# Editing a minibinder against a universal stress protein

The starting design was a 66-residue minibinder against a universal stress protein from Bacteroidota.

Target sequence: MKAPNLVLLTDFSPLSKVAMLYALKMAAPLGANFTILNIVRVDGIPKANLKTRQLEKTISQIAQEEGDNLVAELRAQVKGNYTLTFKPVKARTVSEMVRKYVSNNPTNMVVMGLQGASALKKSAG

Starting binder: MTKKEKKKLYKEKLKEAKEVAKELRELFKEKGIKTDDDESVFVDVENNVAILPLIPDIAFPPFFKN

This is the structural model for those sequences.
Amino acid sequence: MKAPNLVLLTDFSPLSKVAMLYALKMAAPLGANFTILNIVRVDGIPKANLKTRQLEKTISQIAQEEGDNLVAELRAQVKGNYTLTFKPVKARTVSEMVRKYVSNNPTNMVVMGLQGASALKKSAG
Amino acid sequence: MTKKEKKKLYKEKLKEAKEVAKELRELFKEKGIKTDDDESVFVDVENNVAILPLIPDIAFPPFFKN
């Protein structure tokens, strides 16, 4: 039996953590592979050209550190033989992030908080 | 939140989830990958979660509720 691949969306909010815990409790017993996606929005930085690239690196590193802490937090709450990976994704919108990932990575299921569903729908337009 | 308000929120989020799932499934269909039916989404307003099955080659247990 093949381990399922689940994508979890987070903006680090408490509600997104509730949704992620829900997904873990549901699919961790199956030995699922979870990938947590978080958008890294760099086009909202109003400034200069050379420093923009350095800032993007720094923002991605900060997001990765926050993601590593989130992974540790979730693993402390849900035990089991599953994989849990955090992936910050540079994108302009949540829809772009999800489409980029899903297009290149066959995914059995996407899980998100209810605010995430609304945000994804709005940015797809 | 009243029972009536929960039903209204459920219907709204269910519609949104179906639309998003349909768009994501089209990406796989364009590549010839079989996807779940358009109606296969789950919304749980009590737990603030939306679940969008995309590729159905894995059997999942019943959804967990608190």

The binder's first helix lay against target helices, from V98 to S103 and L114 to K121. Its second strand paired with the target's strand at V110 and M112, and the following loop reached target P4, M26, L30 and N108.

All structures and binding changes here came from computation, not measurement. Each candidate was compared with the reference, the best design up to that point.

## L54D

Binder L54, in the loop, packed against target T107 and shared a backbone hydrogen bond with N108. Aspartate was predicted to impair binding severely. No reliable pose emerged, perhaps because leucine's nonpolar shape supported this backbone pairing.

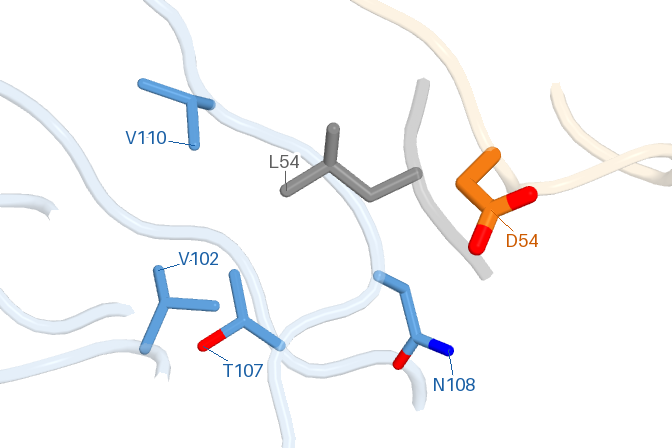
L54D near target T107 and N108, with the old side chain gray, the new one orange and target residues blue. The close-ups each come from a single predicted structure, whose polar contacts are dashed; the text goes by what most predictions agree on, which may be fewer bonds.

## K13L

Binder K13, in the first helix, touched target L114 and hydrogen-bonded to S118. Predicted affinity decreased. Leucine touched only target G113, and losing lysine's reach and hydrogen-bond donor may explain the drop.

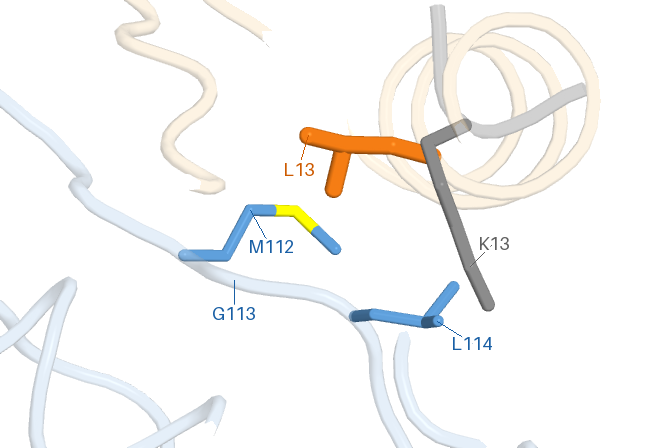
K13L near target M112, G113 and L114, with the old binder overlaid on the new pose.

## F63Y

Binder F63, in the loop, rested on target M26. Tyrosine was predicted to be beneficial, and this candidate became the reference. Y63 made no persistent target contact, while binder F60 gained target A27 and binder I58 lost its contacts. These shifts did not clearly explain the gain.

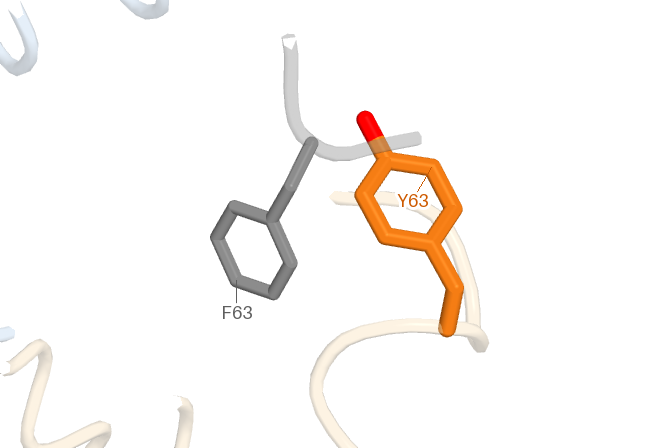
F63Y, with the old binder overlaid on the new pose and no target residue close enough to draw.

## E23Q+L54V

Helical binder E23 formed a salt bridge with target R99, and L54 lay against target T107. The pair brought a large predicted loss, with no dependable pose. Removing the charge or shortening the leucine could each have been responsible.

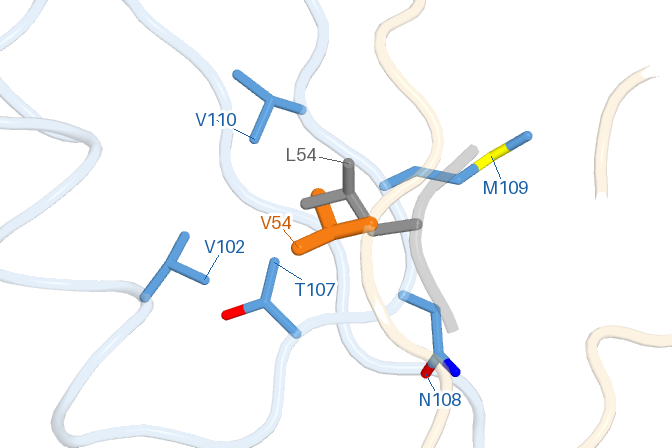
L54V near target T107, N108 and V110.

## F42I+I55S

Binder F42, in the first strand, touched target Y22. Loop residue I55 contacted target P106 and T107 and hydrogen-bonded to T107 and N108 through its backbone. Predicted affinity fell sharply, and the complex could not be modelled with confidence. Both edits removed nonpolar bulk, so either may have mattered.

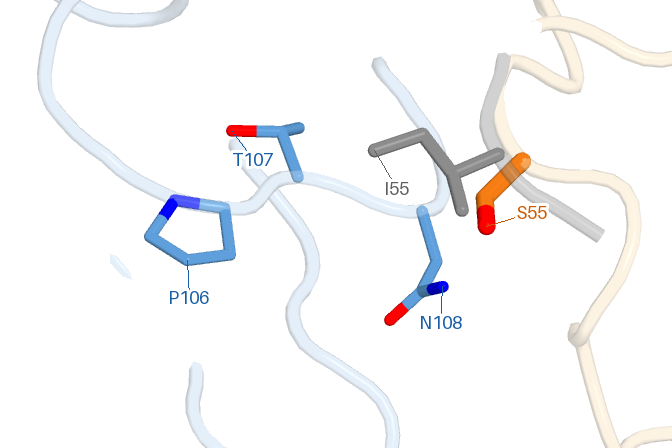
I55S near target P106, T107 and N108.

## I51M

Binder I51, in the second strand, sat among target Y22, M26, M109 and V111. Methionine was predicted to be neutral, so the reference stayed. It kept all but the M26 contact, suggesting that this hydrophobic patch tolerated different shapes.

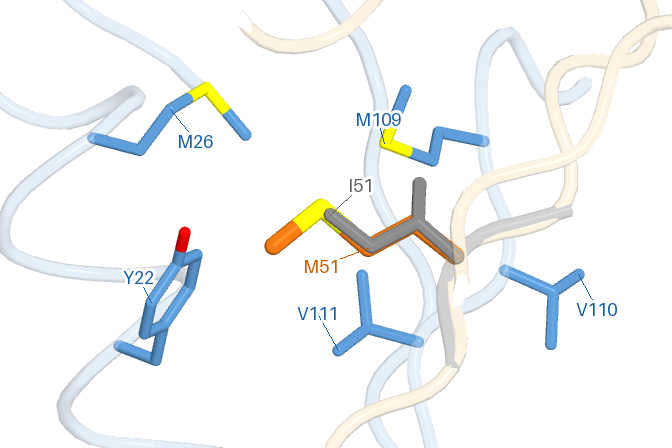
I51M among target Y22, M26, M109 and V111.

## V49L+A59R

Binder V49, in the second strand, contacted target A19 and Y22, while loop residue A59 touched target L30. Together the edits were predicted to improve binding, and both were carried forward. L49 kept the same partners. R59 added target M1 and P4 and a hydrogen bond to the K2 backbone. Arginine's reach plausibly helped, though neither edit was tested alone.

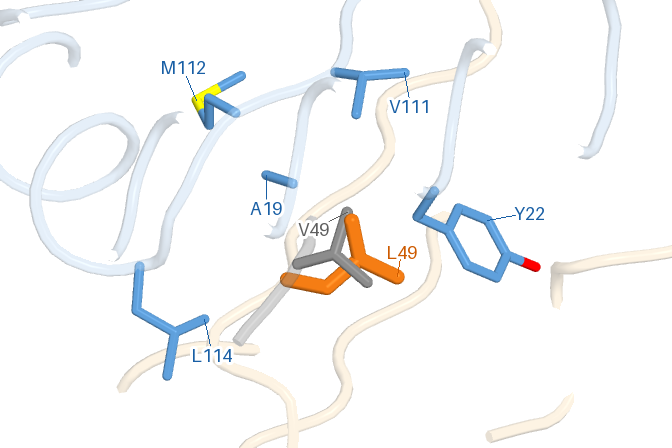
V49L near target A19, Y22 and V111.

## K13D

Binder K13 still touched target L114 and hydrogen-bonded to S118. Aspartate produced a large predicted loss. It bonded instead to the backbone of target Q115 and G116, and the salt bridge between binder E23 and target R99 disappeared. The shorter side chain may have shifted the helix.

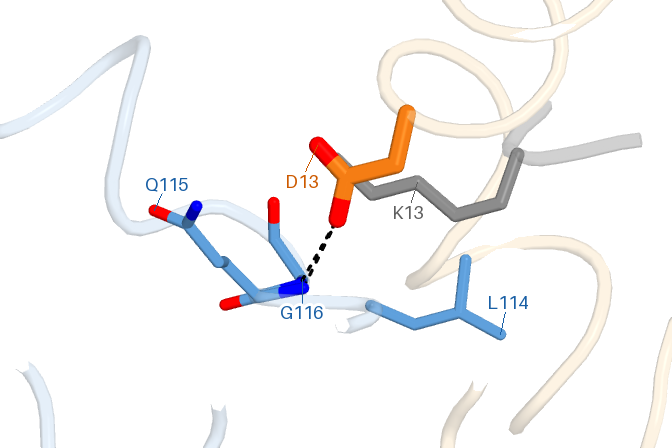
K13D near target L114, Q115 and G116, with the old binder overlaid on the new pose.

## L24S

Binder L24, in the first helix, lay against target V98 and R99. Serine was predicted to be strongly deleterious. It only grazed target V98 and V102, and contacts farther along the helix were lost. A small polar residue probably left this hydrophobic space unfilled.

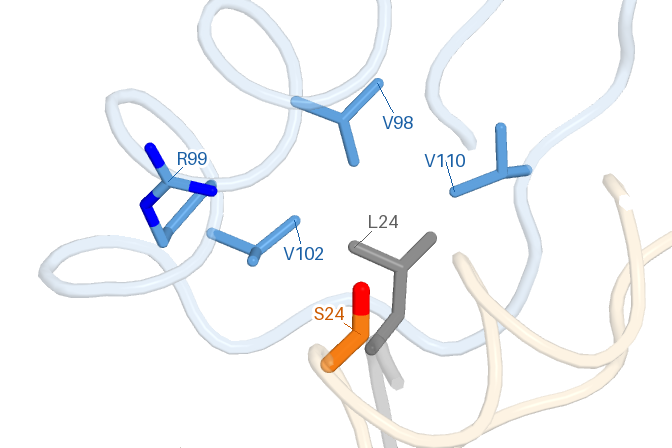
L24S near target V98, R99 and V102.

## E19K+E23L

Binder E19 and E23 formed salt bridges from the helix to target K121 and R99, respectively. Predicted affinity decreased steeply, leaving no credible pose. The likely cause was the loss of both charge pairs, possibly compounded by lysine facing lysine.

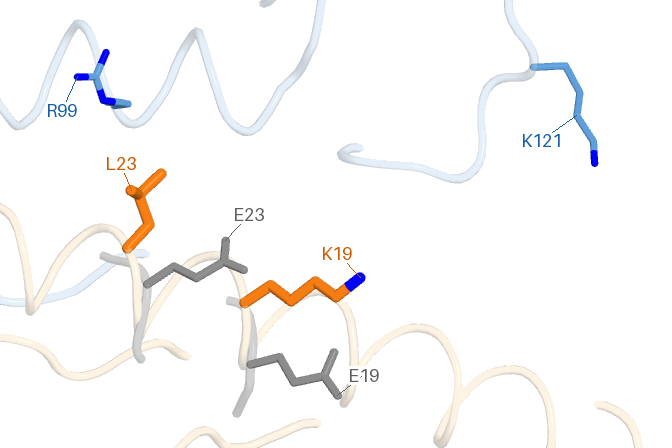
E19K+E23L near target K121 and R99.

## K13R+L54M+D57N+F60Y

Binder K13 contacted target L114 and S118, and L54 contacted target T107 and N108. In the loop, D57 brushed target K2, P4 and N108, while F60 nestled among target P4, L6, L30, N108 and M109. The combination was predicted to impair binding greatly. No reliable pose was found, and although each edit was chemically conservative, their effects could not be separated.

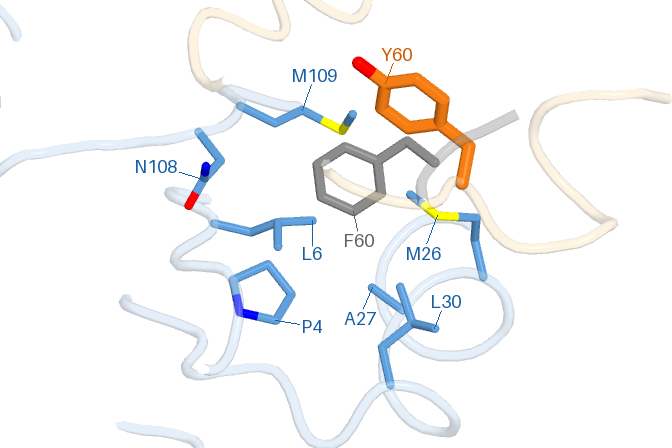
F60Y among target P4, L6, L30 and M109, with the variant overlaid on the earlier design's pose.

## V20I+F28Y+L49V+I51L

In the binder helix, V20 touched target L120 and K121, and F28 touched target V102, P106 and T107. In the strand, L49 contacted target A19 and Y22, and I51 contacted target Y22, M109 and V111. Predicted affinity increased, making this the reference and returning position 49 to valine.

I20 added target A117, L51 reached target M26, and V49 kept its partners. Y28 hydrogen-bonded to the backbone of target V102, N105 and T107. Tyrosine's hydroxyl may suit this helix end, where backbone groups are available, but no single edit could be credited.

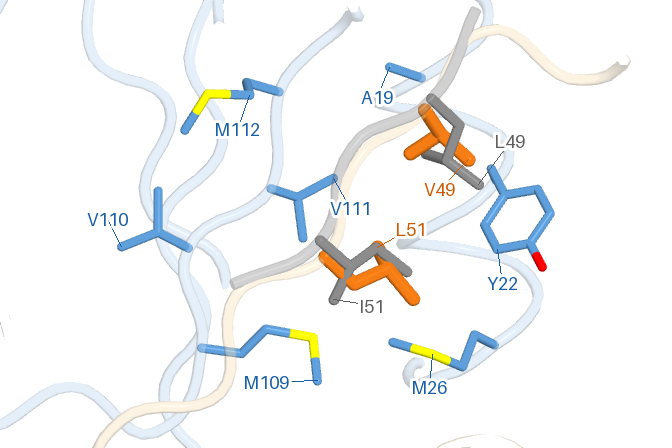
I51L+L49V near target A19, Y22, M26 and M109.

## K13D+N48G

Binder K13 now hydrogen-bonded to the target L114 backbone as well as S118, and strand residue N48 touched target L15 and L114. The result was a predicted loss. D13 again bonded to target Q115 and G116, and G48 traded side-chain packing for a backbone bond to L114. The salt bridge from binder E19 to target K121 vanished, consistent with a displaced helix.

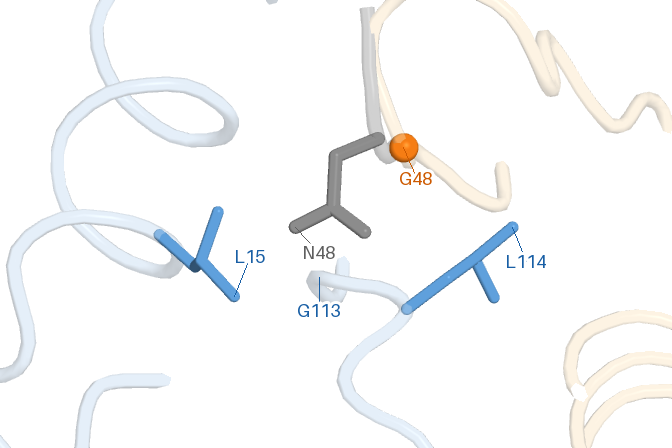
N48G near target L15, G113 and L114.

## E19Q+L27K+V45G+L52I

Binder E19 paired with target K121, and helical L27 rested on target R99. Loop residue V45 skimmed target L114, while strand residue L52 contacted target V110 and M112. This set was predicted to be highly deleterious. Q19 and G45 had no lasting contacts, K27 only brushed target S103, and I52 kept V110 but lost M112. Lost packing and charge pairing probably added up.

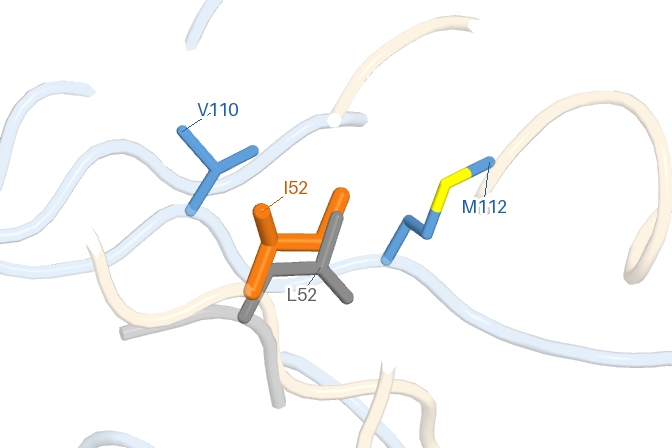
L52I near target V110 and M112.

## K13D+K31R

Binder K13 bonded to target L114 and S118, and helical K31 to the target S103 backbone. Predicted affinity went down. R31 preserved its bond and added packing on S103, whereas D13 again turned to target Q115 and G116. Given its earlier solo result, aspartate was the likelier cause.

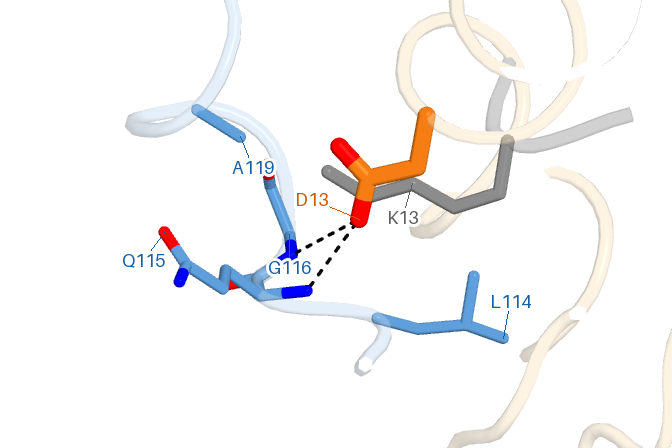
K13D near target L114, Q115 and G116, with the old binder overlaid on the new pose.

## L14I

Binder L14, in the first helix, had no consistent target contact. Isoleucine was predicted to impair binding. It made no steady contact either, but binder K13 and E16 lost their hydrogen bonds to target S118. Isoleucine branches close to the backbone and may have disturbed the helix.

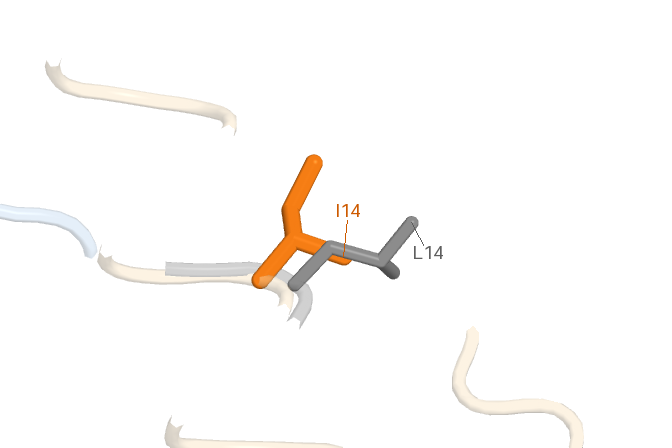
L14I, with the old binder overlaid on the new pose and no target residue close enough to draw.

## D44S+N48R+L54K+F64W

Binder D44, in the first strand, lightly touched target Y22 and L114. N48 contacted target L15 and L114, L54 contacted target T107 and N108, and loop residue F64 lay on target M26 and M109. A large predicted loss followed, without a trustworthy pose. Replacing L54 was again a suspect, though added bulk at 48 or 64 could also have interfered.

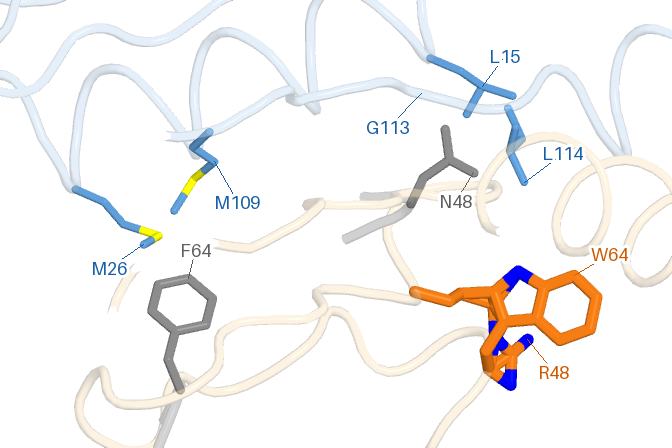
N48R+F64W near target L15, L114, M26 and M109.

## The best design

The best design came from V20I+F28Y+L49V+I51L and differed from the start by V20I+F28Y+I51L+A59R+F63Y. Its interface was modelled with confidence, and its predicted binding was far better than the start's.

Final binder: MTKKEKKKLYKEKLKEAKEIAKELRELYKEKGIKTDDDESVFVDVENNVALLPLIPDIRFPPYFKN

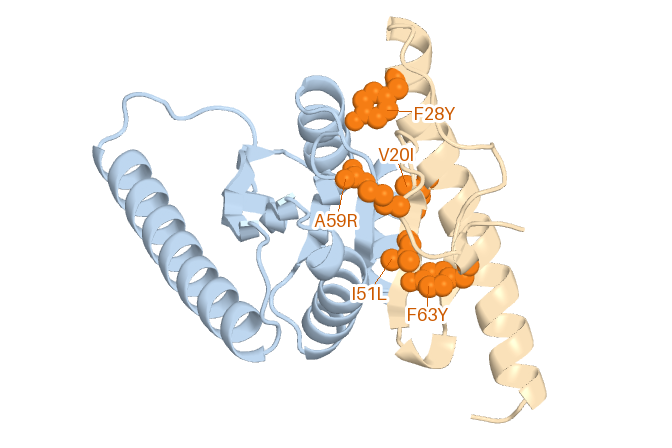
The final complex, with the target pale blue, the binder pale orange and side chains that differ from the start as orange spheres.

## What this target wants

The predictions favored a binder strand whose residues 50 and 52 paired with target M112 and V110, with hydrophobic side chains at 49 and 51 covering target A19, Y22 and M109. Beyond it, the best design kept L54 and I55 against target T107, and aromatic residues at 60, 63 and 64 around target L30, M26 and M109.

Along the binder helix, the predictions favored lysine at 13 near target S118, leucine at 24 against target V98, and glutamates at 19 and 23 facing target K121 and R99, though the glutamates were changed only in combinations. I20, Y28, L51 and R59 likewise had support only as parts of groups.

The predictions argued against aspartate or leucine at binder position 13, serine at 24, and isoleucine at 14, even though that position lay outside the interface. They also favored leaving L54 alone: every candidate that replaced it lost a reliable pose, although only L54D was tested by itself.